# Mutating a nanobody against YgiN

The starting design is a nanobody modelled against a helical face and the neighboring strands of quinol monooxygenase YgiN from Armatimonas, possibly one domain of the protein. Every structure and verdict here reflects a computed prediction of the interface, not an experiment.

Target: MVIIEVTSTVHPDKRDAALEAMHVMGVETRKEPGCLHYRFYQDIDDPNTFFVYERWTDGAALDAHMKTPHMDAFRQVVPQAVVGQPIFARYDLEDK

Starting nanobody: EVQLVESGGGLVQAGGSLRLSCVASGITLKDSDGAWYRQPPGNERDWVATISDDRTVYADSVKGRFTVSRDNAKNTLYLQMNSLEPEDTATYYCWDDTRFIWGQGTLVTVSS

Co-folded model of the target and the binder:
């Protein structure tokens, strides 16, 4: 099992477009066969800061995710809205 | 430590060509998806191109002029820019989709 955590802050002027792209990404990603969990959370103290929590069956499921049409659409909107470097973590866990 | 370092920027005349390089350390690029973004002076960062394995996708403004490629032996991502126009003037950033990491950028200035 693979866990991905990303914390990102977006420019306030691009937040609404980023939110829409994140919503679409979440809806489509949760349809992927190897996706166990995929959700964006907004910081209650900073509306421009977002956390995504992802759980994948294995690394192959994550690799397939990176090649999807909804990932391509996301790349055109969200990374360019990001301020600074995101905080990224990956955990590779044994199955329970 | 993971780093992306861009190089190859500079001053070029309109109609000219440049090749940008992005050398990765601390990660293996063949296991990642790479992208190029650019930020014109005083403007917002725009997506340019993405490479995933041997699949490439381009912004409409650069199709037919720019080519993204990867050399896994050198752990390097490339952007070949041909038929450069003054509107291509920007700081070009390498981005790793898998680790969510920016490079420091390399400045390209296209003069008329």

Numbering is sequential along each chain, without an antibody scheme, and all mutations are in the nanobody.

On the target's helices, R75 forms salt bridges with nanobody D33 (CDR1) and D97 (CDR3). In CDR2, D53 pairs with target K67, and R55 with target D72. CDR3 residues W95, R99 and F100 cover a nonpolar patch made of target V6, P79, P86 and F88. Framework residues Y37, W47 and W102 lie along the target between R75 and Q85, while framework E44 pairs with target K14.

## 1. What does D33S+F100W do to the starting design?

The calculation strongly favors this mutant, making it the best design so far. In CDR1, S33 trades the salt bridge to target R75 for a hydrogen bond and packs on target M66. In CDR3, W100 keeps target V6 and P86 but touches F74 in place of F88. The larger ring may fill the nonpolar patch better, though the two mutations share the credit.

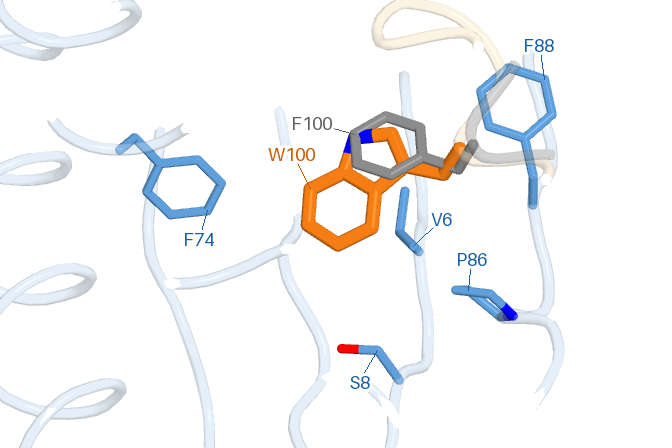
F100W near target V6, F74, P86 and F88, with the old side chain gray, the new one orange and target residues blue. In every panel, a dashed line is a polar contact in that particular model; only those that persist from model to model count as bonds in the text.

## 2. How does S33T+D53G+T98V+R99H fare?

It is heavily disfavored. The mutations alter S33, which bonds to target R75, remove the CDR2 salt bridge to target K67, and change CDR3 beside target F88. No reliable binding arrangement emerges, so the cause cannot be located.

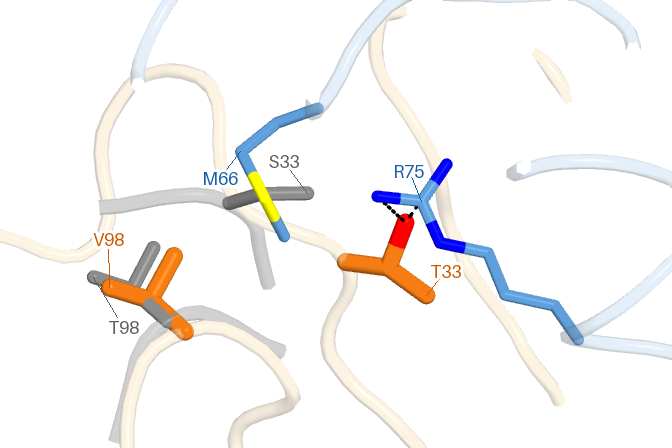
S33T and T98V near target M66 and R75.

## 3. What happens with D53S alone?

The calculation strongly disfavors it. Serine loses the salt bridge to target K67 and finds no stable partner. Nanobody S52 and R55 also leave K67, and S33 leaves target M66, suggesting that the aspartate helps seat CDR2 in this design.

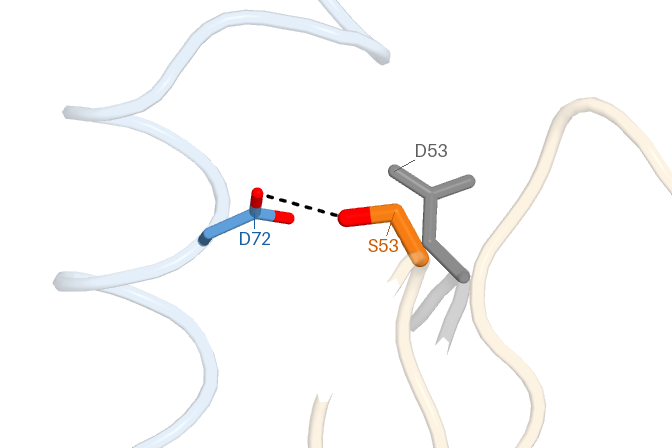
D53S and target D72, with the old nanobody laid onto the new pose.

## 4. What comes of D31G+D53N+D97P+I101Q?

This mutant is sharply disfavored, and its placement is uncertain. D31 (CDR1) and I101 (CDR3) only graze the target, whereas D53 and D97 pair with target K67 and R75. Losing those charges is a plausible cause, as is proline's constraint on the CDR3 backbone.

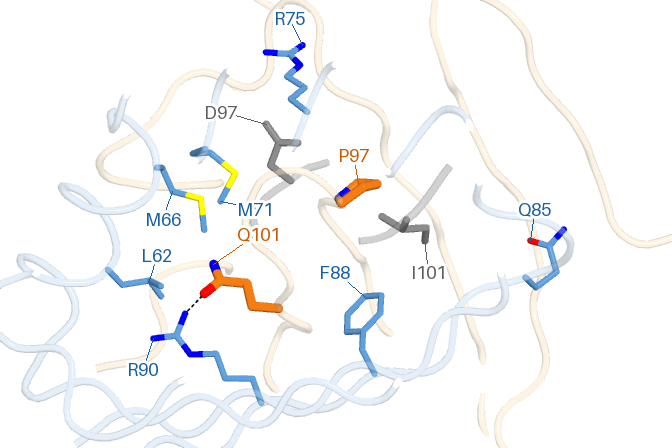
D97P and I101Q near target M71, R75, Q85 and F88.

## 5. What is the effect of D53E+R55Q+T98S+R99S?

The calculation disfavors it by a wide margin and cannot dock it with confidence. In CDR2, E53 lengthens the acid facing target K67, and Q55 removes the charge paired with target D72. In CDR3, the serines shorten two side chains near target F88. Any of these could be responsible.

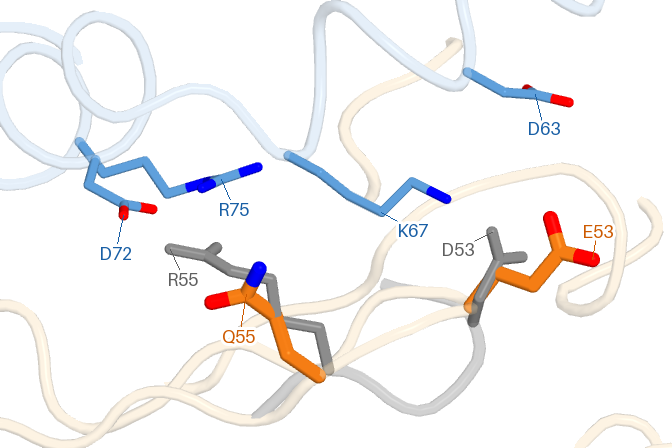
R55Q and D53E near target K67, D72 and R75, with the mutant laid onto the earlier design's pose.

## 6. How is V57K judged?

V57K is favored and joins the best design so far. This CDR2 valine hardly reaches target D72, while the longer lysine packs against it. A positive charge should suit that acidic neighbor, although no salt bridge appears here.

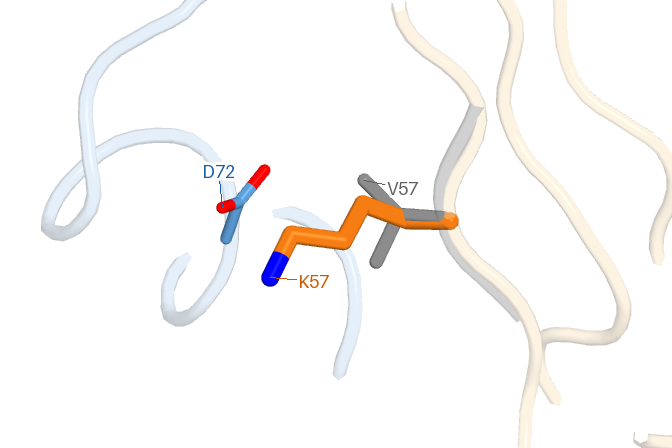
V57K beside target D72.

## 7. What does R55G do?

It is strongly disfavored. Glycine gives up this CDR2 arginine's packing on target K67 and its salt bridge to target D72. Nanobody K57 takes over the bridge, but S33, T50 and S52 all lose packing contacts. The arginine therefore seems to support the loop's fit as well as supply a charge.

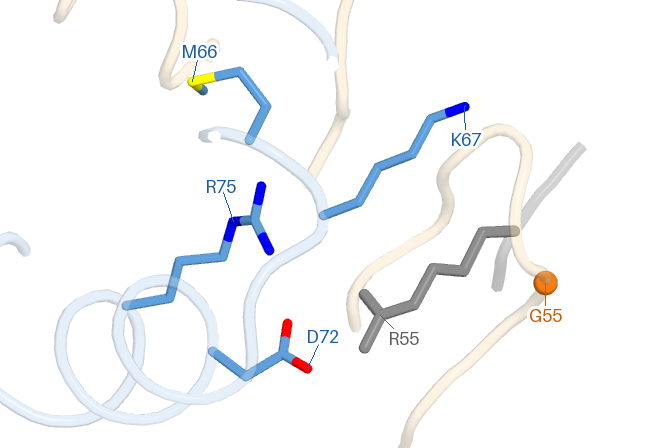
R55G near target M66, K67, D72 and R75.

## 8. How does K57R+W100N compare?

The calculation heavily disfavors the pair and yields no dependable pose. R57 preserves the positive charge near target D72, but N100 puts a small polar group where tryptophan now touches target V6, S8, F74, V78 and P86. That makes W100N the likelier cause, though it is not isolated.

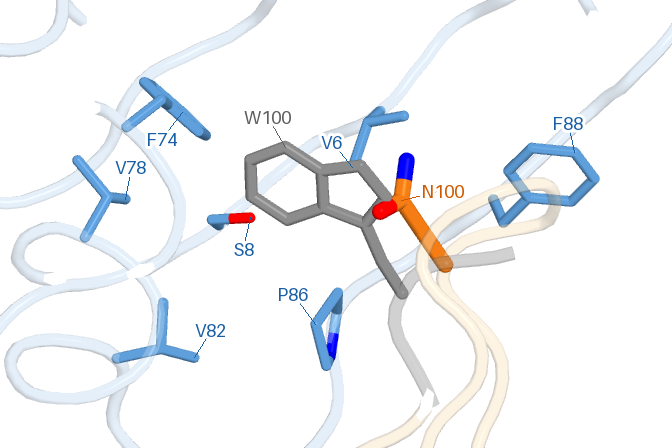
W100N among target V6, F74, V78 and P86.

## 9. What about S52E+D97Y?

This mutant is strongly disfavored, with no convincing placement. E52 adds length and charge where a CDR2 serine fits against target K67. Y97 replaces the CDR3 acid paired with target R75 by a bulky, neutral ring. Crowding at either site, or the lost salt bridge, could explain the result.

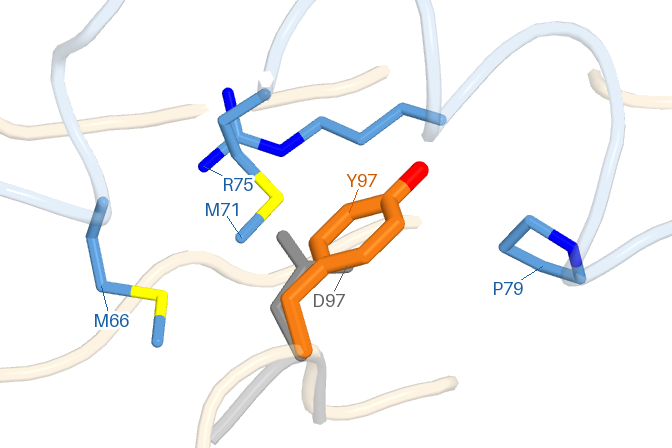
D97Y near target M66, M71, R75 and P79.

## 10. What follows from T98H?

The calculation disfavors it. This CDR3 histidine keeps threonine's contact with target M66 and adds target L62, and the framework gains contacts too. However, nanobody S33 leaves M66 and S52 leaves target K67. The ring may shift the nanobody at the expense of CDR1 and CDR2.

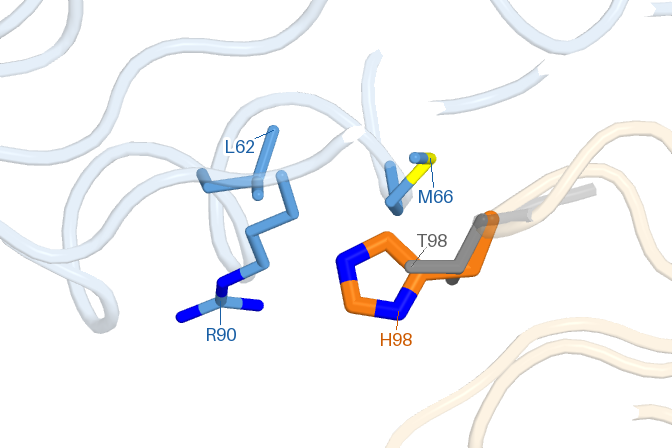
T98H near target L62, M66 and R90.

## 11. How does R55K+T98D turn out?

It is sharply disfavored. K55 keeps the charge in CDR2 but holds neither target K67 nor D72, and D98 only brushes the nonpolar target M66 in CDR3. Nanobody S33, T50 and S52 lose packing, as with R55G. Lysine may be a poor substitute for arginine's broad tip, but D98 could contribute.

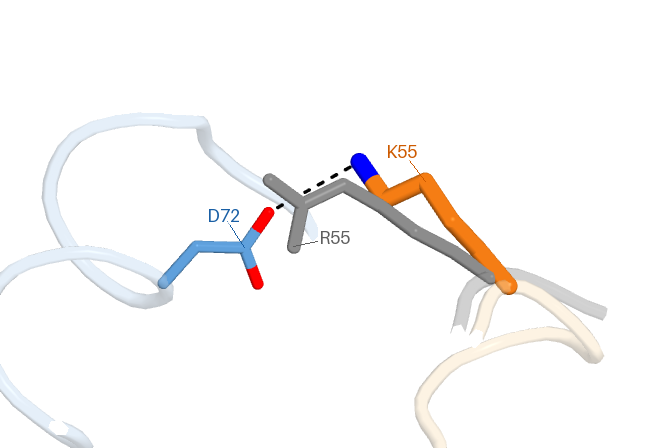
R55K and target D72, with the old nanobody laid onto the new pose.

## 12. What does D53S do with K57 present?

The calculation disfavors it, though less severely than before. The salt bridge to target K67 again disappears, leaving a faint contact. This time the neighboring contacts survive, perhaps because K57 helps steady CDR2.

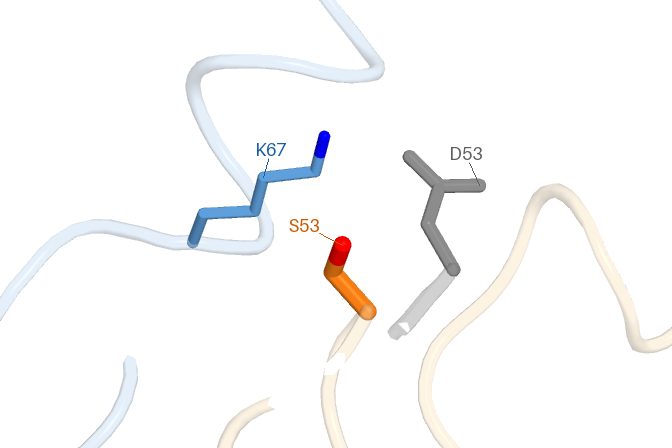
D53S beside target K67.

## 13. What is the result of S52T+D53S+R99H+I101V?

This combination is favored, and all four mutations carry forward. In CDR2, T52 still packs on target K67, and S53 hydrogen-bonds to target D63 and K67. Nanobody D54 takes over the salt bridge to K67, while K57 forms one with target D72. In CDR3, H99 keeps target F88 and V101 remains marginal near target Q85.

Since D53S alone is disfavored, it appears to need its companions. A rearranged CDR2 may replace the lost charge pair, but no single mutation can be credited.

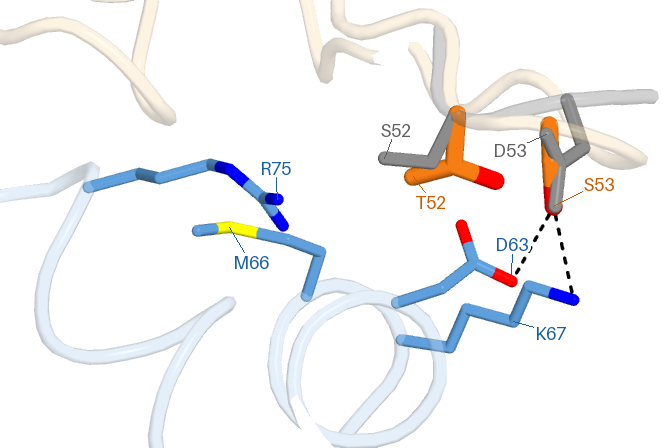
S52T and D53S near target D63, M66, K67 and R75.

## 14. Where does S33D+T50L+T52G+D97G lead?

The calculation strongly disfavors it, and the pose is unresolved. S33, T50 (CDR2) and D97 all contact target R75, and T52 rests on target K67. Restoring an acid at 33 evidently does not offset the other changes, which include two glycines that may loosen the loops.

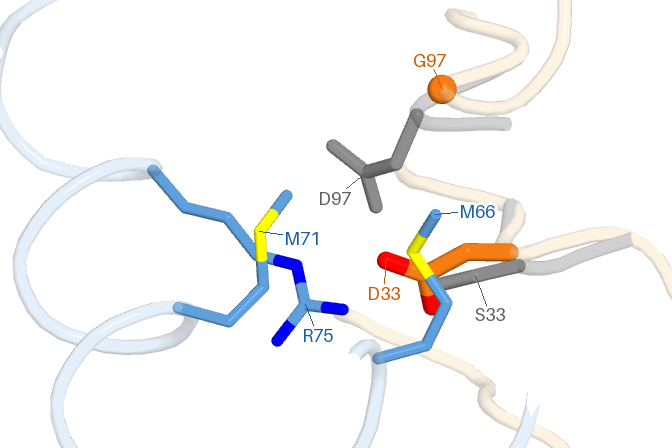
S33D and D97G near target M66, M71 and R75, with the mutant laid onto the earlier design's pose.

## 15. How does S33Y+R55Q do?

The pair is heavily disfavored. In CDR1, Y33 hydrogen-bonds to target D63 and packs on M66 and K67, but drops the bond to R75. In CDR2, Q55 loses arginine's packing and hydrogen bond to the target K67 backbone. Nanobody K57 also ends up near target R75, a like charge. These costs seem to outweigh tyrosine's new contacts.

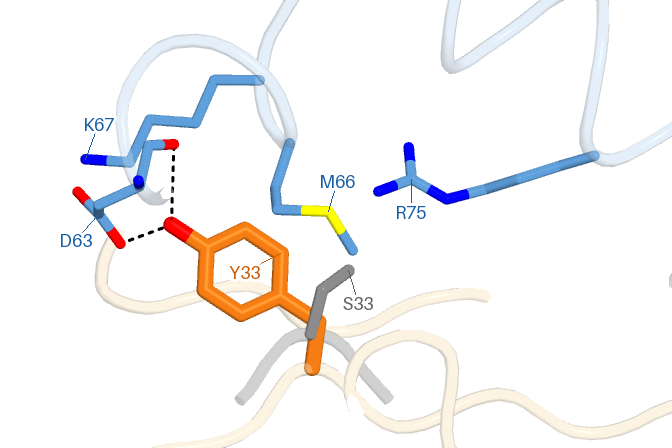
S33Y near target D63, M66, K67 and R75.

## 16. What does S53G+T98Q change?

The calculation disfavors it by a large margin. In CDR3, Q98 gains a hydrogen bond to target D63 and packs on M66. But G53 cannot make serine's bonds to target D63 and K67, nanobody D54 loses its salt bridge, and S33 leaves M66. Disruption of the CDR2 network is a likely explanation.

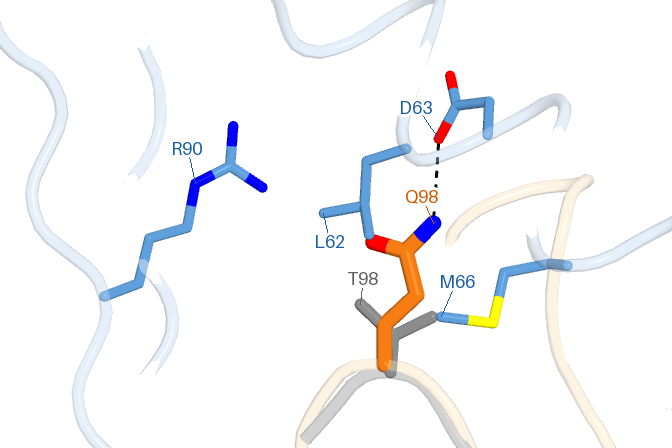
T98Q near target L62, D63, M66 and R90.

## 17. What is the verdict on W100I?

It is disfavored. This CDR3 isoleucine keeps target V6 and P86 but touches F88 instead of F74, as the original phenylalanine does. Being nonpolar is apparently not enough, and tryptophan's reach probably matters.

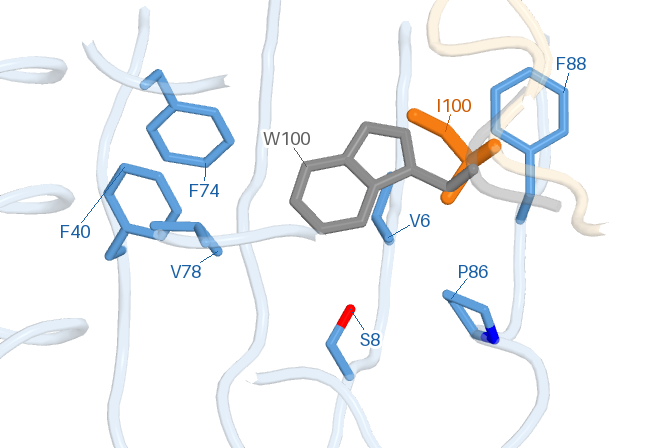
W100I near target V6, F74, P86 and F88.

## What the predictions favor

The best design overall is mutant 13, carrying D33S+S52T+D53S+V57K+R99H+F100W+I101V. The calculation strongly favors it over the start and is confident in its interface.

Final nanobody: EVQLVESGGGLVQAGGSLRLSCVASGITLKDSSGAWYRQPPGNERDWVATITSDRTKYADSVKGRFTVSRDNAKNTLYLQMNSLEPEDTATYYCWDDTHWVWGQGTLVTVSS

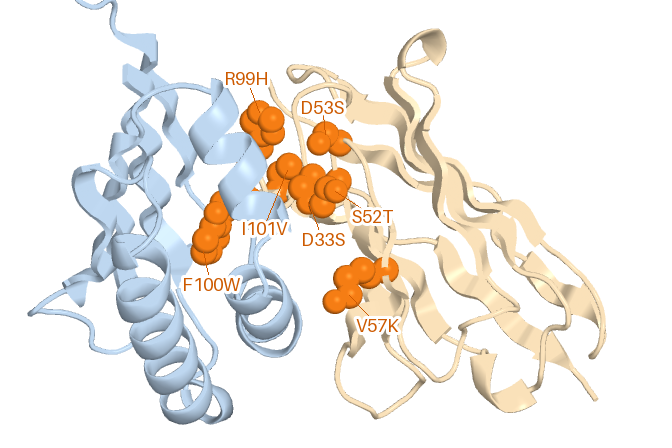
The final complex, with the target pale blue, the nanobody pale orange and side chains that differ from the start as orange spheres.

On the target's nonpolar patch of V6, F74 and P86, the predictions favor a large aromatic, nanobody W100. Around target R75, they favor an acid at nanobody 97 and a small hydrogen-bonding residue at 33, though neither is tested alone. Nanobody Y37, W47, W95 and W102 supply aromatic packing or backbone hydrogen bonds throughout the retained designs.

Target K67 appears to want an acidic partner in CDR2, either D53 or D54 supported by T52 and S53. Arginine at nanobody 55 is preferred in every comparison, and lysine at 57 suits target D72.

The changes to avoid are shrinking W100, replacing R55, removing the acid facing target K67 without a substitute, and enlarging T98, which accompanies lost contacts in the other loops.